Scientist: A methionine at the very tip of the target's chain lies in the binding site, along with several aromatic side chains. The target is a YopX protein domain-containing protein from metagenomes: MNNIKFRQAIFLGDEFHHWHYWGFIDGAFIGPETNLSSTSEALKNSQMFTTLLDKNKARIYEGDKVKDWHNDYKAVVVEWDEGWSGFAPFINFTNHHQSDMTEVIGNIYESD

The starting design is a 68-residue minibinder: SLYPGYKLISRYKSGDLALEIEENKEDGSVRITVFRDDKEIGEINLDKEERKDQNRYAKFLFEIIKSN

Backbone model:
């Protein structure tokens, strides 16, 4: 259960403000933030932990932008692939990216 | 609710959500049940090998909460 984690983007107005990390954290279940958002909106703004770490041991989440050091010319957004039941770019390509050879360089909610 | 052969090993609660994790010690299988406002909204059963794949658990939990 330690790898069942999510992060919820919290906005003030139209601006990204911070992450609310939820799921199984330190032996407890933390729910999404729903004091100011409906559950539907909270889930819409939530991203899954992939269970993978990057080259710097940083947790890789859905919506992260990752750069593969063996394919330096493009960053890829991490997203669930329904056909492979796993996170692109790590599972669904002939030239698989190894997560520990990639680096998180941003995400879809925060400016580069 | 418990099934024959399953023993509750963990119960978690946060806000309107609760999870109950039950294990069958004979075969190592796990049943996870999700509640919202004390109403069961979903469950999954995983055998000893399947419980190692935590992406499936995370996706299951996300979809159940999203749908309810």
């Amino acid at each position: 259960m330690n790898n069942i984690k999510f992060r919820q983007a919290i906005f003030l107005g139209d601006e990204f403000h911070h992450w609310h990390y939820w799921g199984f954290i330190d032996g407890a279940f933390i729910g999404p933030e729903t004091n100011l958002s409906s559950t539907s909106e909270a889930l819409k703004n939530s991203q899954m932990f992939t269970t993978l770490l990057d080259k710097n041991k940083a947790r890789i989440y859905e919506g992260d932008k990752v750069k593969d050091w063996h394919n330096d010319y493009k960053a890829v957004v991490v997203e669930w692939d329904e056909g492979w039941s796993g996170f692109a770019p790590f599972i669904n390509f002939t030239n698989h990216h190894q997560s520990d050879m990639t680096e998180v360089i941003g995400n879809i909610y925060e400016s580069d | 609710s418990l099934y024959p052969g399953y023993k509750l090993i963990s119960r978690y609660k946060s806000g309107d959500l609760a999870l109950e994790i039950e294990e069958n010690k004979e075969d190592g299988s796990v049943r996870i049940t999700v509640f919202r406002d004390d109403k069961e909204i979903g469950e999954i059963n995983l055998d000893k090998e399947e419980r190692k794949d935590q992406n499936r658990y995370a996706k299951f939990l996300f979809e159940i909460i999203k749908s309810n």

Colleague: All structures and outcomes here come from a prediction model, so real binding may differ.

Scientist: Is the binder expected to engage the target more strongly with Ile65→Ser?

Colleague: No, less strongly. In the binder's helix, Ile65 rests against the target's Trp22 and Leu43. With serine there is no reliable pose, probably because a small polar side chain cannot cover that greasy patch.

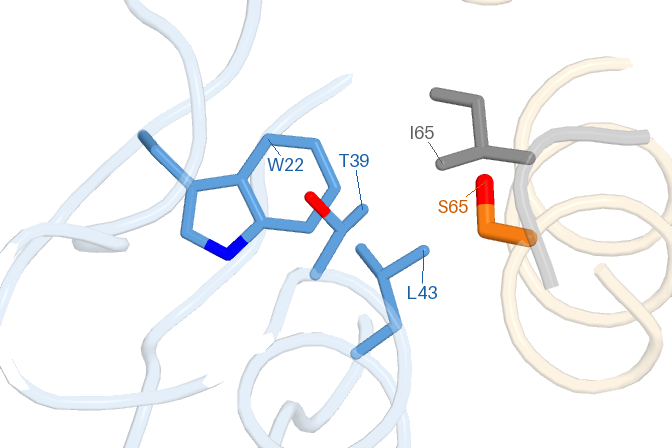
Ile65→Ser near target Trp22, Thr39 and Leu43, with the old side chain gray, the new one orange and target residues blue. Here and below, any dashes link polar atoms that lie close in one sampled model; the text follows the consensus of the predictions, so the two can differ.

Scientist: Which way does predicted affinity move with Tyr57→Phe + Ala58→Asp?

Colleague: Downward. Both helix residues touch target Ile4, and Tyr57 also reaches target Met1. The model cannot place this design confidently. A charge beside Ile4 may be costly, but so may losing the tyrosine hydroxyl.

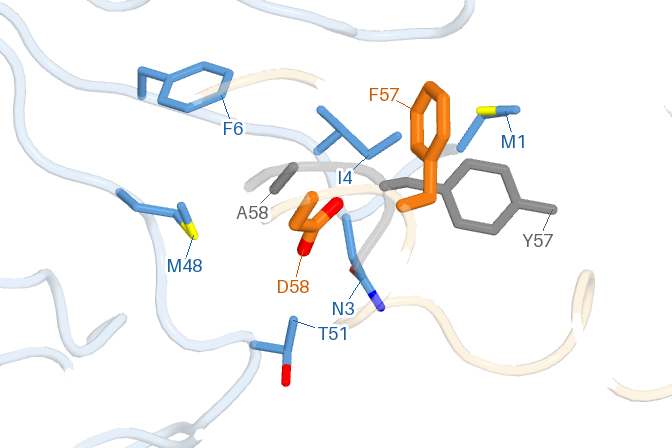
Tyr57→Phe + Ala58→Asp near target Met1, Asn3 and Ile4.

Scientist: What's the computed verdict on Ala58→Ser + Leu61→Lys?

Colleague: Unfavorable: weaker binding, with an uncertain pose. Leu61, a helical turn beyond Ala58, grazes target Ile4, Phe6 and Phe29. Both replacements bring polarity to a nonpolar surface, and either could be responsible. The starting design remains the best so far.

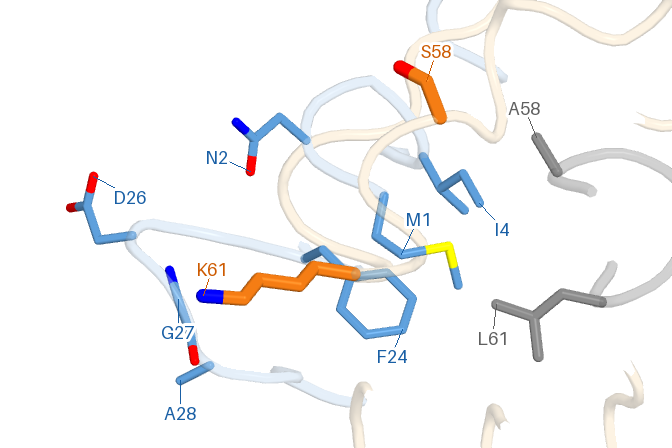
Ala58→Ser + Leu61→Lys, laid onto the earlier pose, near target Met1, Ile4 and Phe24.

Scientist: Should Gln54→Glu + Asn55→Pro strengthen binding in the model?

Colleague: Yes, greatly. Gln54 lies against target Met1 and Asn3, hydrogen-bonding to the latter's backbone. Glu54 bonds to both Asn3 and the Met1 backbone. Pro55 settles onto target Thr51, which Asn55 only brushes, and may steady the start of the helix. The gain comes despite binder Lys59 losing its salt bridge to target Glu82. The credit can't be divided, and both replacements carry forward.

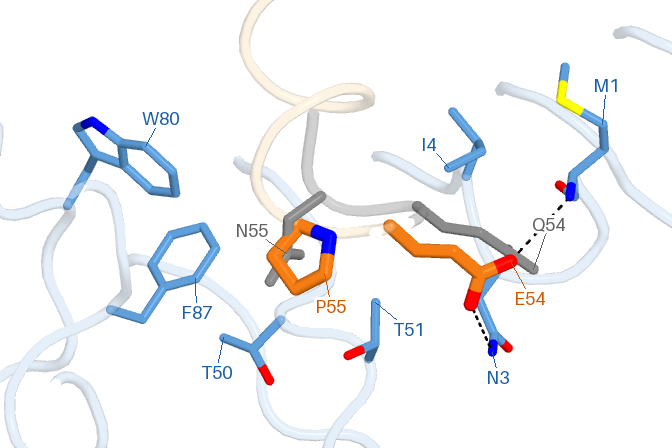
Gln54→Glu + Asn55→Pro near target Met1, Asn3 and Thr51.

Scientist: Where does Ala58→His take the predicted affinity?

Colleague: Sharply upward. Alanine reaches only target Ile4, while histidine spans Asn3, Ile4 and Met48. Binder Leu61 also takes over from Tyr57 against Ile4. The ring seems to fill space that alanine leaves empty, and it joins the best design so far.

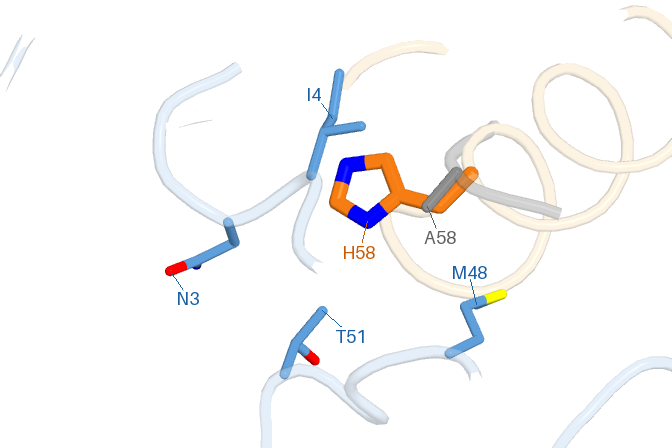
Ala58→His among target Asn3, Ile4 and Met48.

Scientist: How does the model judge Arg56→Lys?

Colleague: Indifferent: no real change. This helix arginine skims target Trp80 and Ser85, and lysine leans on Ser85. Either long, positive side chain apparently serves, so Arg56 stays.

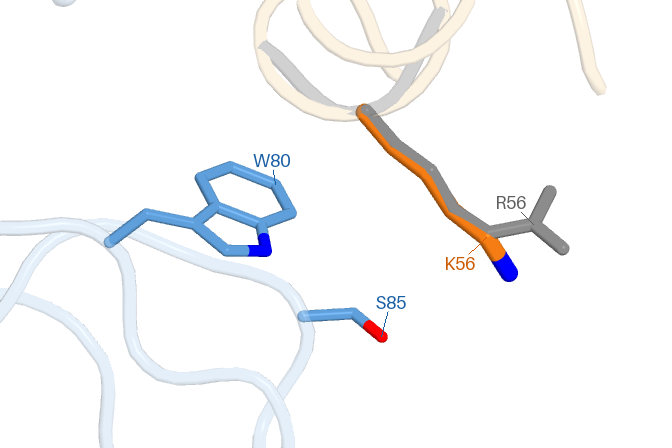
Arg56→Lys beside target Trp80 and Ser85.

Scientist: Does Tyr12→Ile + Lys59→Ile give a tighter predicted grip?

Colleague: No, a far weaker one, and no dependable pose. Tyr12, on the binder's first strand, meets target Phe24 and Phe29, while Lys59 stretches from the helix along target Met48 and Trp80. Short, branched isoleucine may fit poorly in either place. Neither is kept.

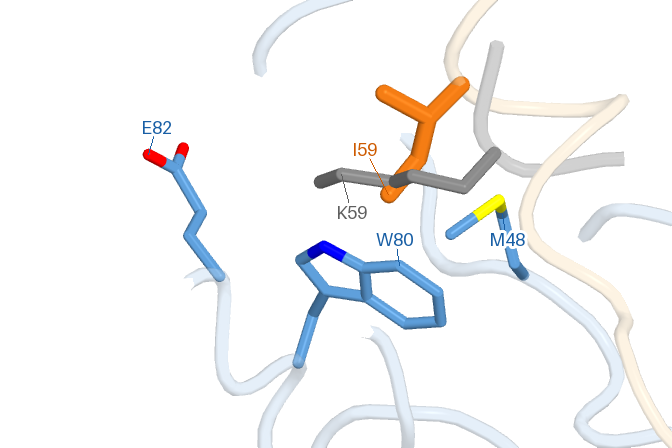
Lys59→Ile near target Met48, Trp80 and Glu82.

Scientist: Which direction does modelled affinity go with Lys59→Arg + Phe62→Leu?

Colleague: Nowhere; it stays about level. Arginine keeps lysine's contacts and adds a salt bridge to the target's Glu62. In the binder's helix, Leu62 holds target Phe6 and Trp22 but gives up phenylalanine's contacts with Ser46 and Met48, while binder Ile65 picks up Trp22. Gains and losses may cancel. The pair is set aside.

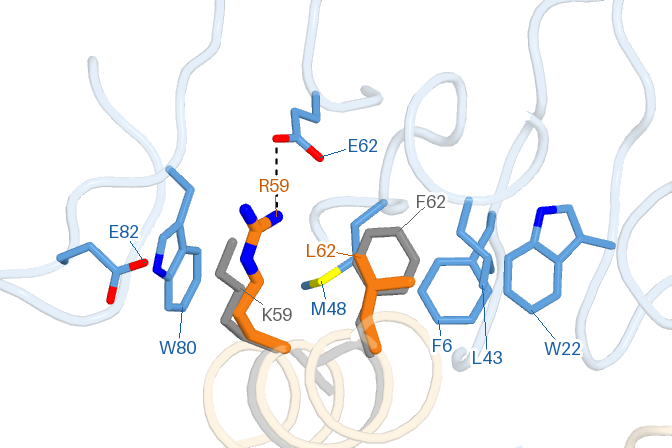
Lys59→Arg + Phe62→Leu near target Phe6, Trp22, Trp80 and Glu62.

Scientist: And the binding forecast for Lys13→Met + Glu54→Phe?

Colleague: Very unfavorable: much weaker, with the pose in doubt. Lys13, on the first strand, hardly reaches target Phe29, whereas Glu54 hydrogen-bonds to target Asn3. Phenylalanine's side chain cannot make that bond, so it is the likelier cause, though not an isolated one. Both are dropped.

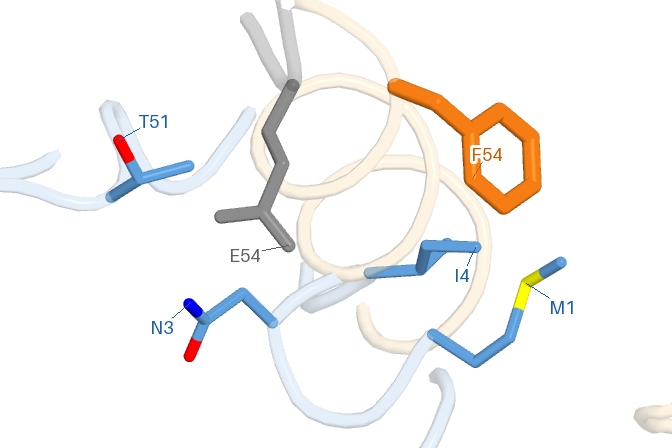
Glu54→Phe, laid onto the earlier pose, near target Met1 and Asn3.

Scientist: Will Lys25→Glu + Phe60→Glu let the binder engage more strongly, by prediction?

Colleague: Yes, more strongly. Neither loop position 25 nor helix position 60 touches the target consistently, before or after. Binder Tyr57 gains a contact with target Met1, but the contacts don't really explain the result. The added negative charge might act indirectly. Both enter the best design so far.

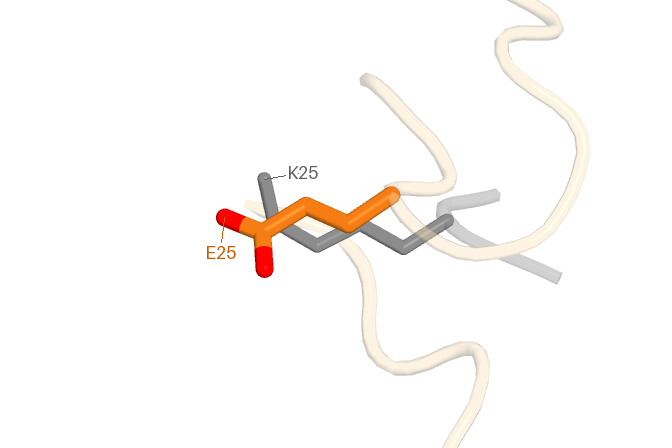
Lys25→Glu, with no target residue close enough to draw.

Scientist: How does computed affinity shift with Glu54→Ser + Lys59→Met?

Colleague: Steeply downward. Serine loses the hydrogen bond to target Asn3 and only grazes Thr51, although binder Asp53 bonds to Asn3 instead. Methionine still lies on target Met48 and Trp80, but carries no charge. Binder Leu17 and Tyr57 also slip off target Phe29 and Met1, respectively. Either replacement could be the cause, and neither stays.

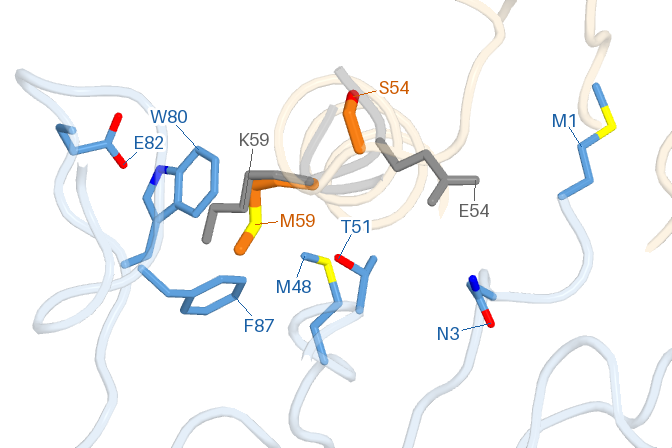
Glu54→Ser + Lys59→Met near target Asn3, Met48 and Trp80.

Scientist: What's the predicted verdict on Ser14→Ala?

Colleague: Indifferent: binding is about the same. Alanine keeps this first-strand position against target Phe29 and Ile30. Serine's hydrogen bond to the target Gly31 backbone goes, as does binder Tyr57's contact with target Met1, so neither seems essential. Ser14 is retained.

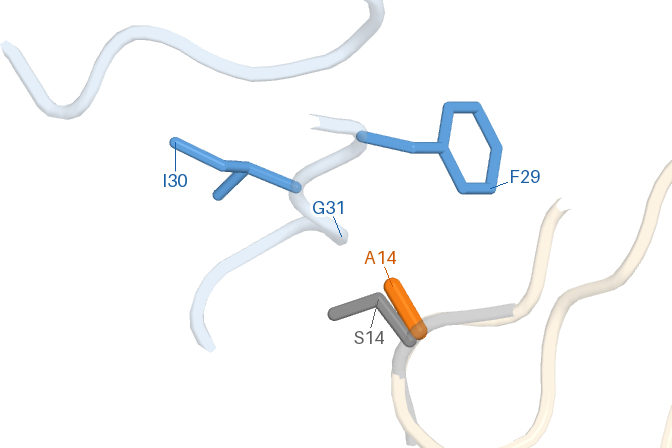
Ser14→Ala beside target Phe29, Ile30 and Gly31.

Scientist: Is a firmer hold expected from Pro55→Ala + Phe62→Arg?

Colleague: No, a much weaker one, without a trustworthy pose. Pro55 sits on target Thr51 and Phe87, and Phe62 nestles among target Phe6, Trp22, Ser46 and Met48. A charge in that largely hydrophobic pocket is plausibly costly, though losing proline may matter too. Neither carries forward.

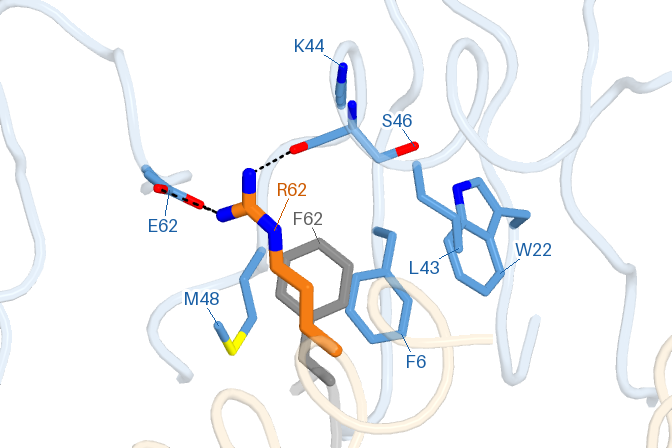
Phe62→Arg near target Phe6, Trp22, Ser46 and Met48.

Scientist: Which way does Tyr12→Trp move the expected affinity?

Colleague: Far downward. Tryptophan still meets target Phe24 and Phe29, and the only contact lost is binder Tyr57's with target Met1. That also disappears harmlessly with Ser14→Ala, so the contacts don't account for the drop. The site may suit tyrosine's particular shape, and Tyr12 stays.

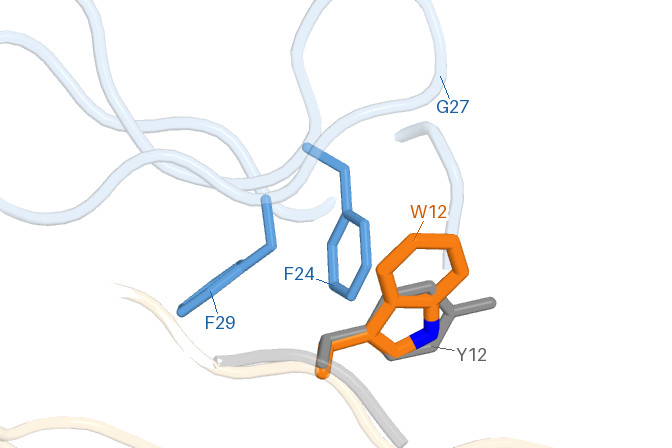
Tyr12→Trp beside target Phe24, Gly27 and Phe29.

Scientist: What does the model make of His58→Ala?

Colleague: Unfavorable: weaker binding. Alanine keeps target Ile4 but loses Asn3 and Met48. Binder Pro55, Leu61 and Phe62 each shed a contact, and new ones from Tyr12 and Glu54 evidently don't compensate. This again suggests that histidine fills a gap, so it remains.

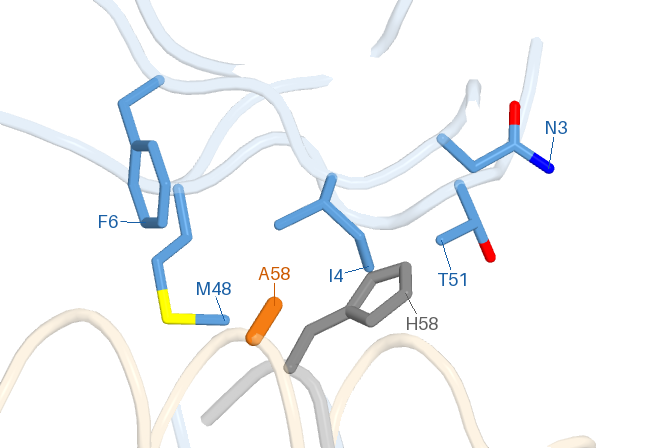
His58→Ala near target Asn3, Ile4 and Met48.

Scientist: Will Lys66→Glu strengthen the modelled engagement?

Colleague: No, it weakens it. Near the helix's end, glutamate presses on target Leu43, which lysine scarcely reaches. Despite several new contacts, binder His58 and Phe62 both leave target Met48, and Pro55 trades target Thr51 for Trp80. The helix may shift to a poorer fit, so Lys66 is kept.

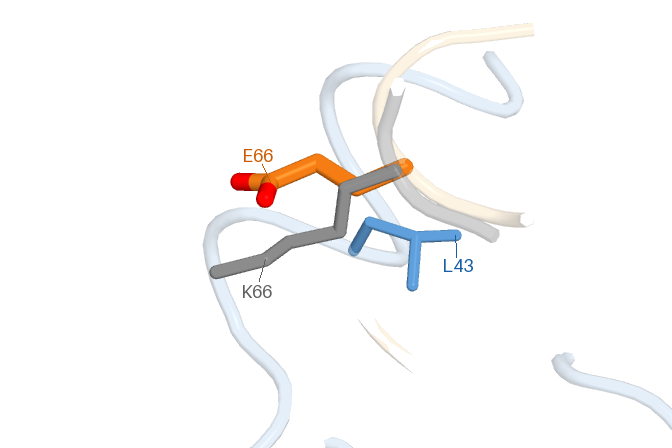
Lys66→Glu beside target Leu43.

Scientist: Which design comes out best overall?

Colleague: The one with Lys25→Glu + Gln54→Glu + Asn55→Pro + Ala58→His + Phe60→Glu. It is predicted to bind far better than the start, with a confidently modelled interface: SLYPGYKLISRYKSGDLALEIEENEEDGSVRITVFRDDKEIGEINLDKEERKDEPRYHKELFEIIKSN

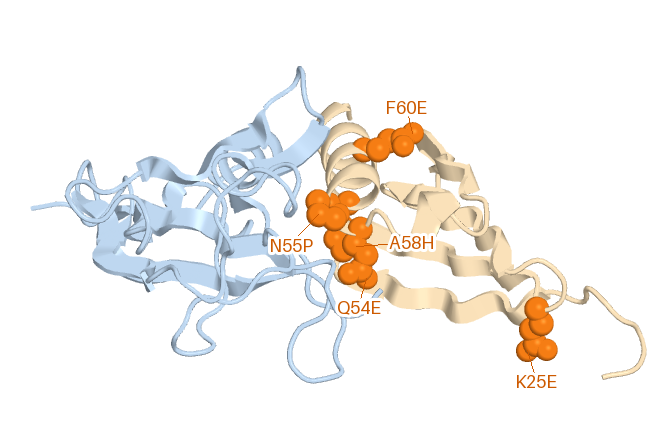
The final complex, with the target pale blue, the binder pale orange and side chains that differ from the start as orange spheres.

Scientist: So what does this target want from a binder?

Colleague: The predictions favor a helix carrying histidine at 58 across target Asn3, Ile4 and Met48, with hydrophobic side chains at 62 and 65 for the patch around target Phe6, Trp22 and Leu43. On the strands, they favor tyrosine at 12 against target Phe24 and Phe29, while 14 accepts serine or alanine.

Judging only from paired replacements, they also favor glutamate at 54 for target Asn3, proline at 55 on target Thr51, a long positive side chain at 59 along target Trp80, and glutamates at 25 and 60, away from the interface. They argue against tryptophan at 12, alanine at 58, serine at 65 and glutamate at 66, and, less certainly, against charges at 58, 61 and 62.